# Designing a nanobody against the copper chaperone PCu(A)C

The target is PCu(A)C, a copper chaperone from Shimia, and the sequence shown may be one domain of it.

Target: MITRRAFILAGLATPLAAAAHDGHSHLPVTVAAEGRIVRGGGVVVTLTTFNSTHAPVTLSGVAVQGAEVTAFAPVLVAPGSVNEAEIHLGFQGDVPKSFFITLDFGDQGNGPVAVVM

Starting nanobody: QVQLVESGGGLVQAGGSLRLSCAASERISSSYRMGWFRQAPGKEREFVAAIYWTNGNTDYADSVKGRFTISRDNNKNTISLQMNSLKPEDTAVYYCAAANIFNGGFKPENIDHWGQGTQVTVSS

A model of the two together, with the target as the first chain:
Amino acid sequence: MITRRAFILAGLATPLAAAAHDGHSHLPVTVAAEGRIVRGGGVVVTLTTFNSTHAPVTLSGVAVQGAEVTAFAPVLVAPGSVNEAEIHLGFQGDVPKSFFITLDFGDQGNGPVAVVM
Amino acid sequence: QVQLVESGGGLVQAGGSLRLSCAASERISSSYRMGWFRQAPGKEREFVAAIYWTNGNTDYADSVKGRFTISRDNNKNTISLQMNSLKPEDTAVYYCAAANIFNGGFKPENIDHWGQGTQVTVSS
């Protein structure tokens, strides 16, 4: 299932794994996002982030079209580290088969990531 | 149509404190940040502080870190800026701002809603 809408990432071929590899990314780190529906109909997105740079970055905010973010703590991603964080969503309607989560690293970058369900 | 209304500006001596408030006319969704920009005469509007609506995370301009504190009201729809240890350089019109995270970074060009502004004057 190709659910990624490349944010103009390497055209439409970007769904191939290394989406964060393209040089036009608005994100300061490599990110993978996986979602699951939980009891009660909510959605939990697990973000895996890898910071290959020499400076720390902080994931300060997230947003999803058509959903409210019900739980999310800021995530500091140290240089050279991998972090995993969970984001809890409540969709206003049916849970879409595919969607994007927009990540906000403040002045270090802001952009969407496809969520693999 | 969100409207933002600032209050709490005024004249204060250097070293003094002021507290600004901003009320939004409608419920703010979890995808928003709210915050403050300021504009001194002859200068561009500059970032002061922001708070993420979902988690209360804050960000500050270097020039105000340690002196200013942004907070949100538990009753929702309101943010405040506590300004301590004020300096003449803090003199400006302070604008409340709100922007959807989807618009990009918290910068003037990405702001969805601006308040009318409230004057803060710090005398030496």

The site is a set of strands and adjoining loops, including the target's S60 to Q65 stretch and its acidic D104. Numbering runs sequentially along each chain, without an antibody scheme. All structures and binding effects here are computed, not measured. Every substitution is made in the binder, on the current lead, which begins as the starting nanobody.

## Around the target's S60 to Q65 stretch and D104

Would the S31G, Y52S variant bind better or worse than the current lead?

Prediction: Far worse, with no reliable docking. In the lead, binder S31 in CDR1 only grazes target A63, while Y52 in CDR2 covers target S60, G61 and D104 and hydrogen-bonds to D104. Losing that ring is the likelier cause, though the two changes are not separated.

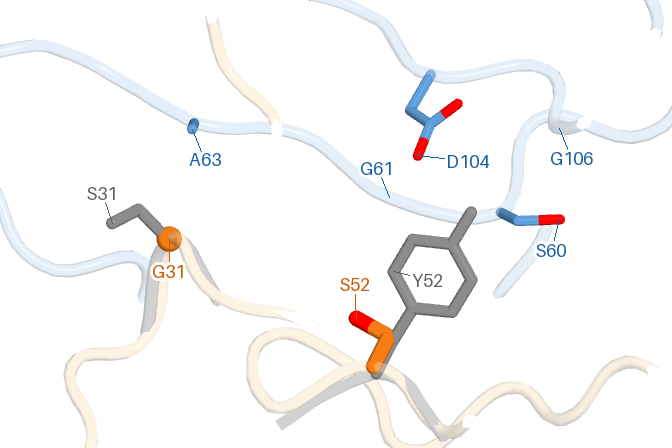
Y52S and S31G laid onto the earlier pose near target S60, G61, A63 and D104, with old side chains gray, new ones orange and target residues blue. These views use one predicted model apiece and draw its polar contacts as dashes; the discussion ignores those that don't recur across predictions.

Does F102L do anything to binding?

Prediction: Yes, it strengthens it. Binder F102 in CDR3 rests against target A63, V64, Q65 and T102. Leucine keeps all but T102, and the neighboring binder I101 gains target V62. The smaller hydrophobic side chain may let the loop settle better against the strand. This variant becomes the current lead.

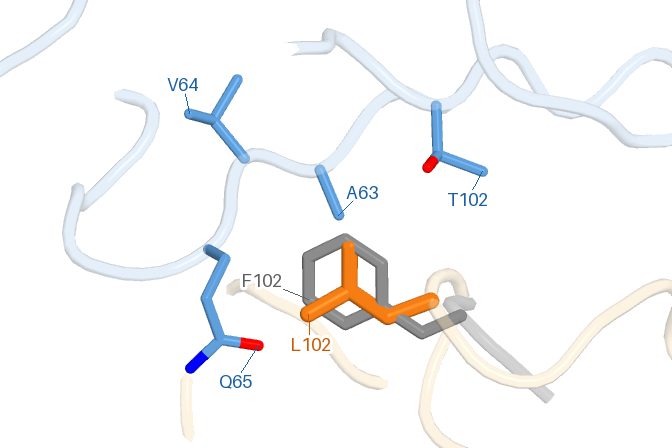
F102L beside target A63, V64, Q65 and T102.

Is the R33K variant going to bind worse?

Prediction: Yes, worse. Arginine and lysine at this CDR1 position both form a salt bridge with target D104, so the contacts do not explain the drop. The lead keeps its arginine.

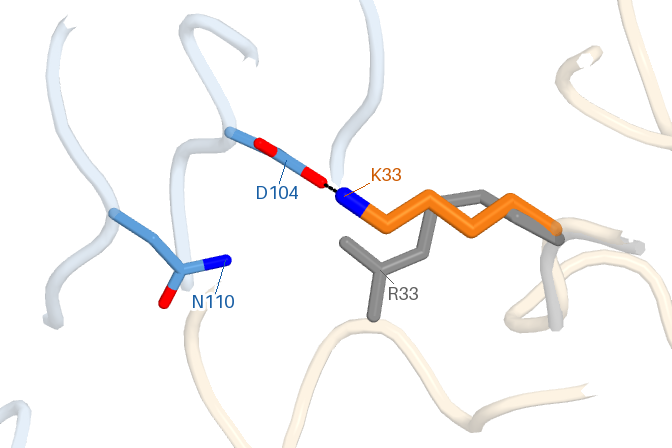
R33K beside target D104 and N110.

If you tried S31N with Y52F, what would you anticipate?

Prediction: A steep decline. Binder N31 lies against target A63 and adds a hydrogen bond to the V64 backbone. Binder F52 keeps the ring contacts but has no hydroxyl for target D104, and binder I101 loses its backbone hydrogen bond to target N110. The losses seem to outweigh the gain, and neither substitution is kept.

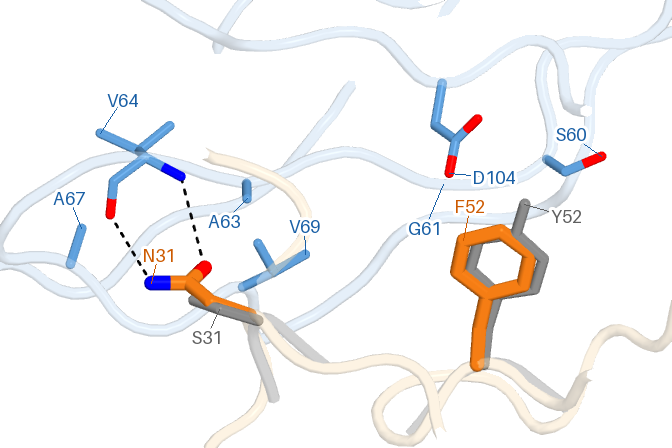
Y52F and S31N near target S60, G61, A63, V64 and D104.

Assume Y52K and G105Q are introduced. Is binding predicted to drop?

Prediction: Yes, sharply, and no credible complex emerges. Lysine could in principle pair with target D104, but it lacks the flat ring that binder Y52 lays over target S60 and G61. Binder G105 in CDR3 only brushes target N110, and the share of the loss due to glutamine is unknown.

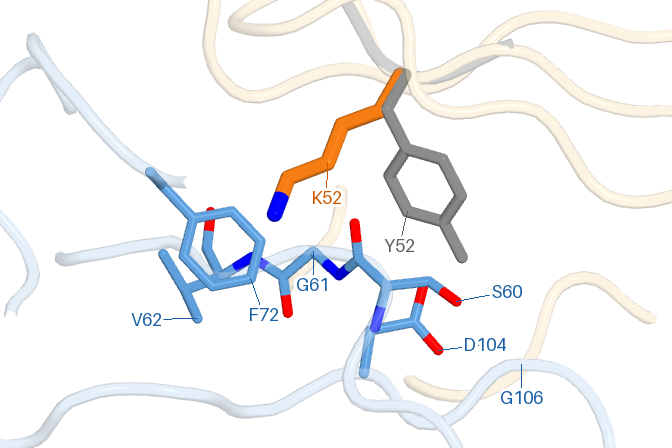
Y52K laid onto the earlier pose near target S60, G61 and D104.

Would the I101T variant bind better or worse than the current lead?

Prediction: Much worse, without a dependable pose. Binder I101 sits against target G61, V62 and A63 while its backbone hydrogen-bonds to target N110. Threonine is similarly branched but smaller and polar, which suggests that this patch needs isoleucine's hydrophobic bulk.

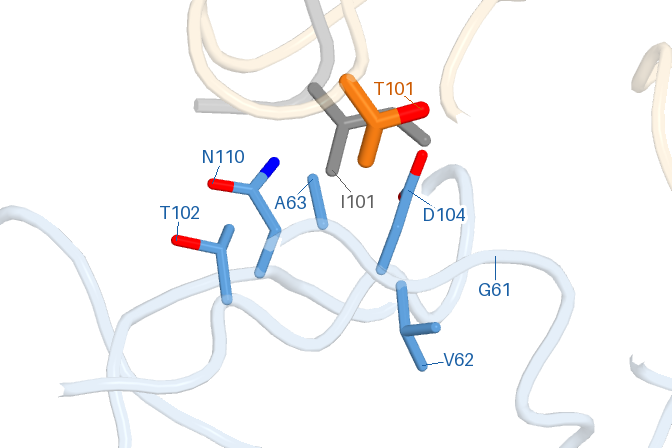
I101T laid near target G61, V62, A63 and N110.

## Around the target's G106 to N110 turn

Does R33K combined with D59W do anything to binding?

Prediction: Yes, it strengthens it. Binder K33 preserves the salt bridge to target D104. In CDR2, binder D59 hardly reaches target G106, whereas tryptophan lies against both G106 and D107, replacing a negative charge near that aspartate with a broad ring. Binder Y52 gains a hydrogen bond to the target G106 backbone, although binder S30 loses one to target E68. Since R33K alone is predicted to hurt, the gain points to D59W. Both are carried forward.

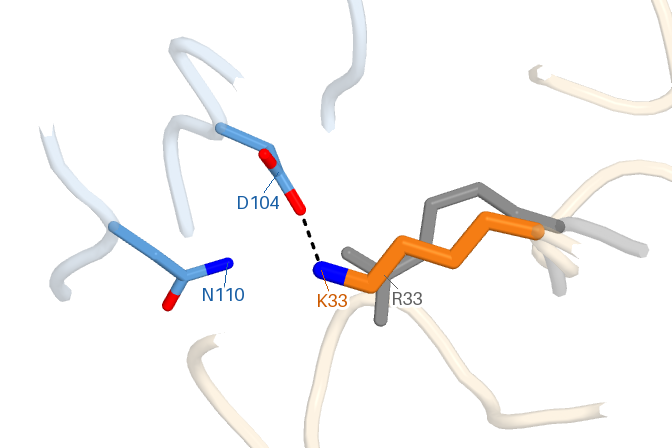
R33K beside target D104 and N110.

Is the W53A, G105L variant going to bind worse?

Prediction: No, better. Binder position 53 in CDR2 has no lasting target contact as either residue. Where binder G105 only skims target N110, leucine meets target S25, G109 and N110, and its backbone hydrogen-bonds to that of target G23. This added surface is a plausible explanation, but neither substitution is tested alone. Both join the current lead.

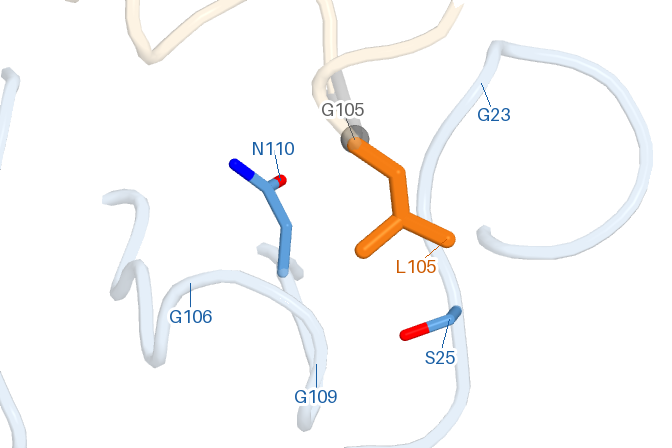
G105L beside target G23, S25, G109 and N110.

## The CDR3 loop against the target's strands

If you tried the reversion L102F, what would you anticipate?

Prediction: A large decline. Phenylalanine regains target T102 while keeping A63, V64 and Q65, but binder I101 loses target V62 and binder L105 loses target N110. The ring seems to gain its own contact at its neighbors' expense, so leucine stays.

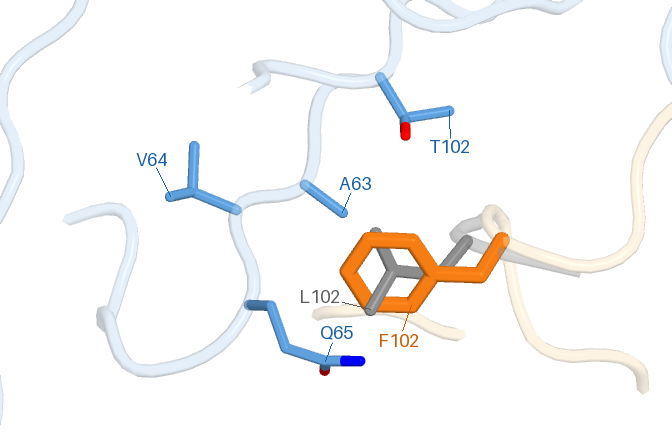
L102F beside target A63, V64, Q65 and T102.

Assume S31W and G104H are introduced. Is binding predicted to drop?

Prediction: Yes, steeply, leaving no trustworthy pose. Binder S31 makes only glancing contact with target A63, and binder G104 hydrogen-bonds through its backbone to target N110. Either bulky replacement might crowd the interface, and histidine may also disfavor a loop shape that glycine allows.

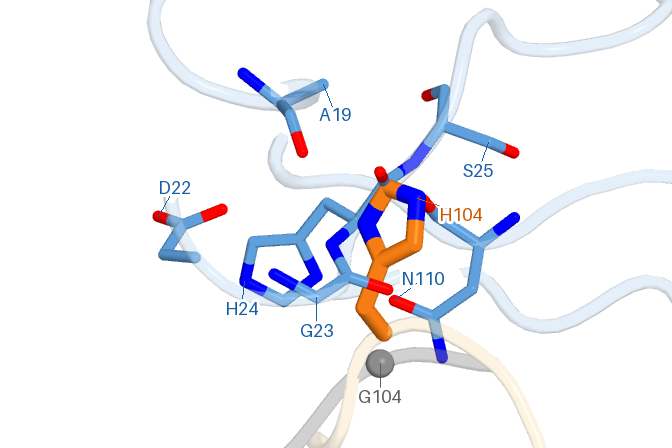
G104H laid onto the earlier pose near target G23, H24, S25 and N110.

Would the I101H, L105Y variant bind better or worse than the current lead?

Prediction: Far worse, with no convincing placement. By now binder I101 touches target D104 as well as G61 to A63, and binder L105 sits among target S25, G109 and N110. Rigid, more polar rings may fit these spots poorly, though either could be responsible.

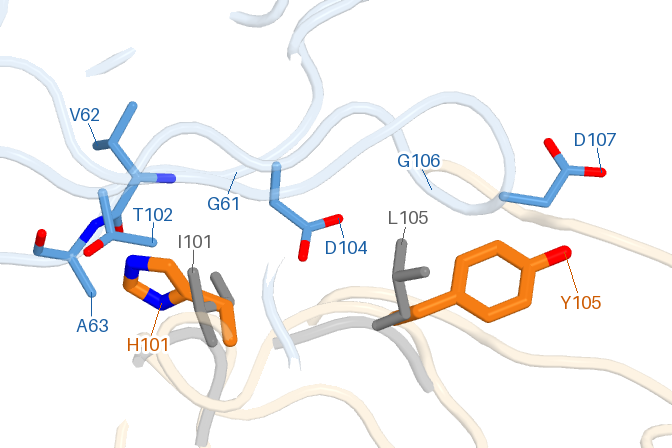
L105Y and I101H laid onto the earlier pose near target G61, A63, D104 and G106.

## The CDR2 face and its neighbors

Does Y52F alone do anything to binding?

Prediction: Yes, it weakens it greatly. The ring still covers target S60, G61 and D104, but the hydrogen bonds to D104 and the G106 backbone vanish, and binder L105 loses target S25. Only a hydroxyl is removed, so those bonds appear central to holding the binder in place.

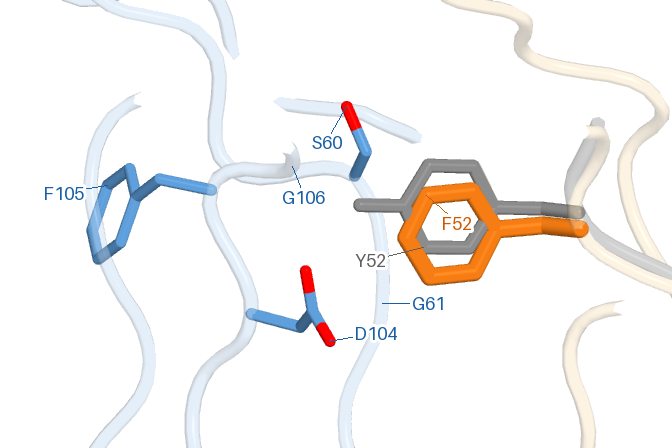
Y52F beside target S60, G61, D104 and G106.

Is the Y52E variant going to bind worse?

Prediction: Yes, far worse, and no reliable complex is found. Glutamate removes both the ring and the hydrogen-bond donor of binder Y52. It would also put a negative charge beside target D104, which probably repels it.

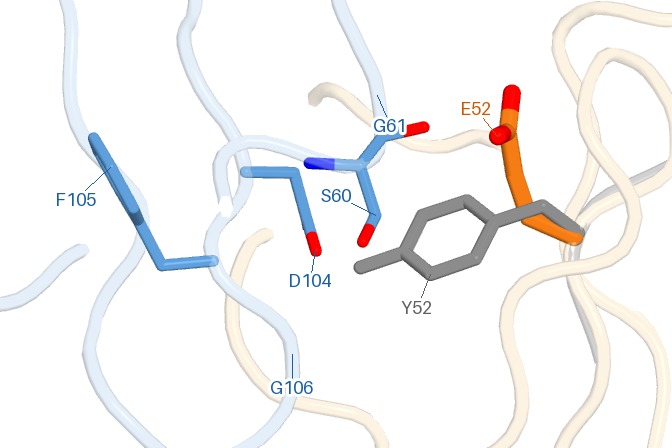
Y52E laid onto the earlier pose near target S60, G61, D104 and G106.

If you tried Y52N with N57L, what would you anticipate?

Prediction: A severe decline. Binder N52 hydrogen-bonds to the target S60 backbone but makes none of tyrosine's contacts with D104 or G106. Binder L57 still touches target S60 and P74, yet cannot replace asparagine's hydrogen bond to S60. Binder W59 picks up target S60, apparently too little to offset the lost polar contacts.

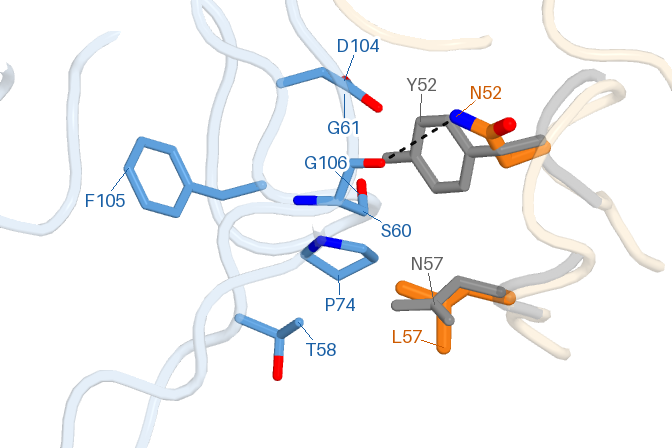
Y52N and N57L near target S60, G61, P74 and D104.

Assume W59N and L102Q are introduced. Is binding predicted to drop?

Prediction: Yes, heavily. Binder N59 only skims target S60 and G106, giving up tryptophan's contact with D107. Binder Q102 keeps target A63 and Q65 and gains a backbone hydrogen bond to H24, but loses V64. Binder K33 and N57 lose close packing with target D104 and S60 respectively, and binder Y52 loses its bond to target G106. Trading two hydrophobic side chains for amides seems to loosen the wider interface.

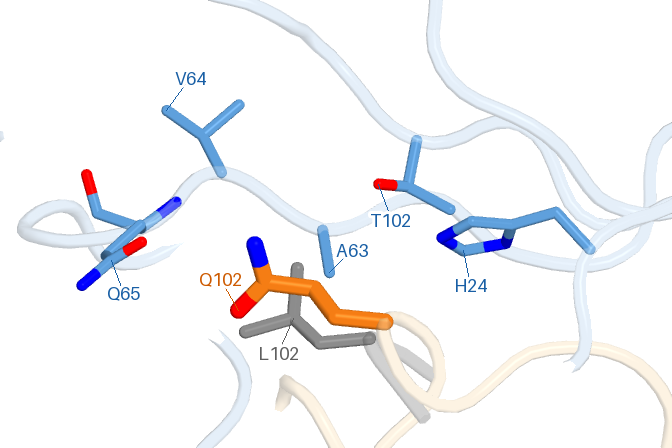
L102Q beside target H24, A63, V64 and Q65.

## What this target wants from a binder

The best design overall carries R33K, W53A, D59W, F102L and G105L. It is predicted to bind far better than the start, with a confidently modelled interface.

Final nanobody: QVQLVESGGGLVQAGGSLRLSCAASERISSSYKMGWFRQAPGKEREFVAAIYATNGNTWYADSVKGRFTISRDNNKNTISLQMNSLKPEDTAVYYCAAANILNGLFKPENIDHWGQGTQVTVSS

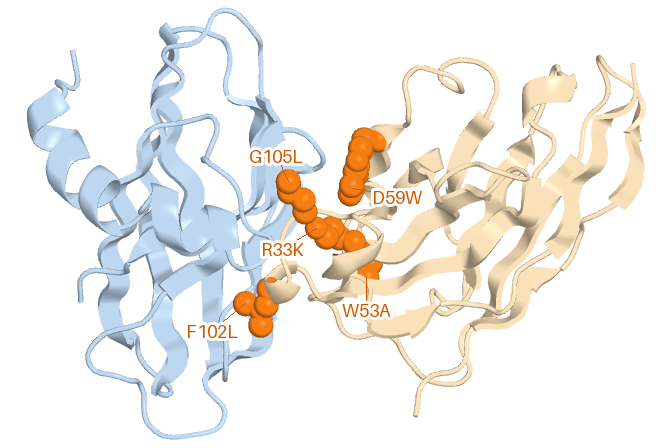
The final complex, with the target pale blue, the binder pale orange and side chains that differ from the start as orange spheres.

In CDR2, the predictions favor tyrosine at binder position 52, with its ring over target S60 and G61 and its hydroxyl available to D104 and G106. They also favor a broad tryptophan at binder 59, against target G106 and D107. Binder N55 and N57 add hydrogen bonds to target S60, though neither is tested alone. In CDR1, a positive side chain at binder 33 pairs with target D104, and arginine fares better than lysine in the only direct comparison.

In CDR3, the predictions favor aliphatic side chains: binder I101 and L102 along target G61 to Q65, and probably L105 by target S25, G109 and N110. Binder G104 contributes a backbone hydrogen bond to target N110.

They disfavor every tested replacement of binder Y52, even phenylalanine, as well as threonine at 101 and phenylalanine at 102. Rings at binder 101, 104 and 105 and amides at 59 and 102 also fare badly, but only paired variants support that warning.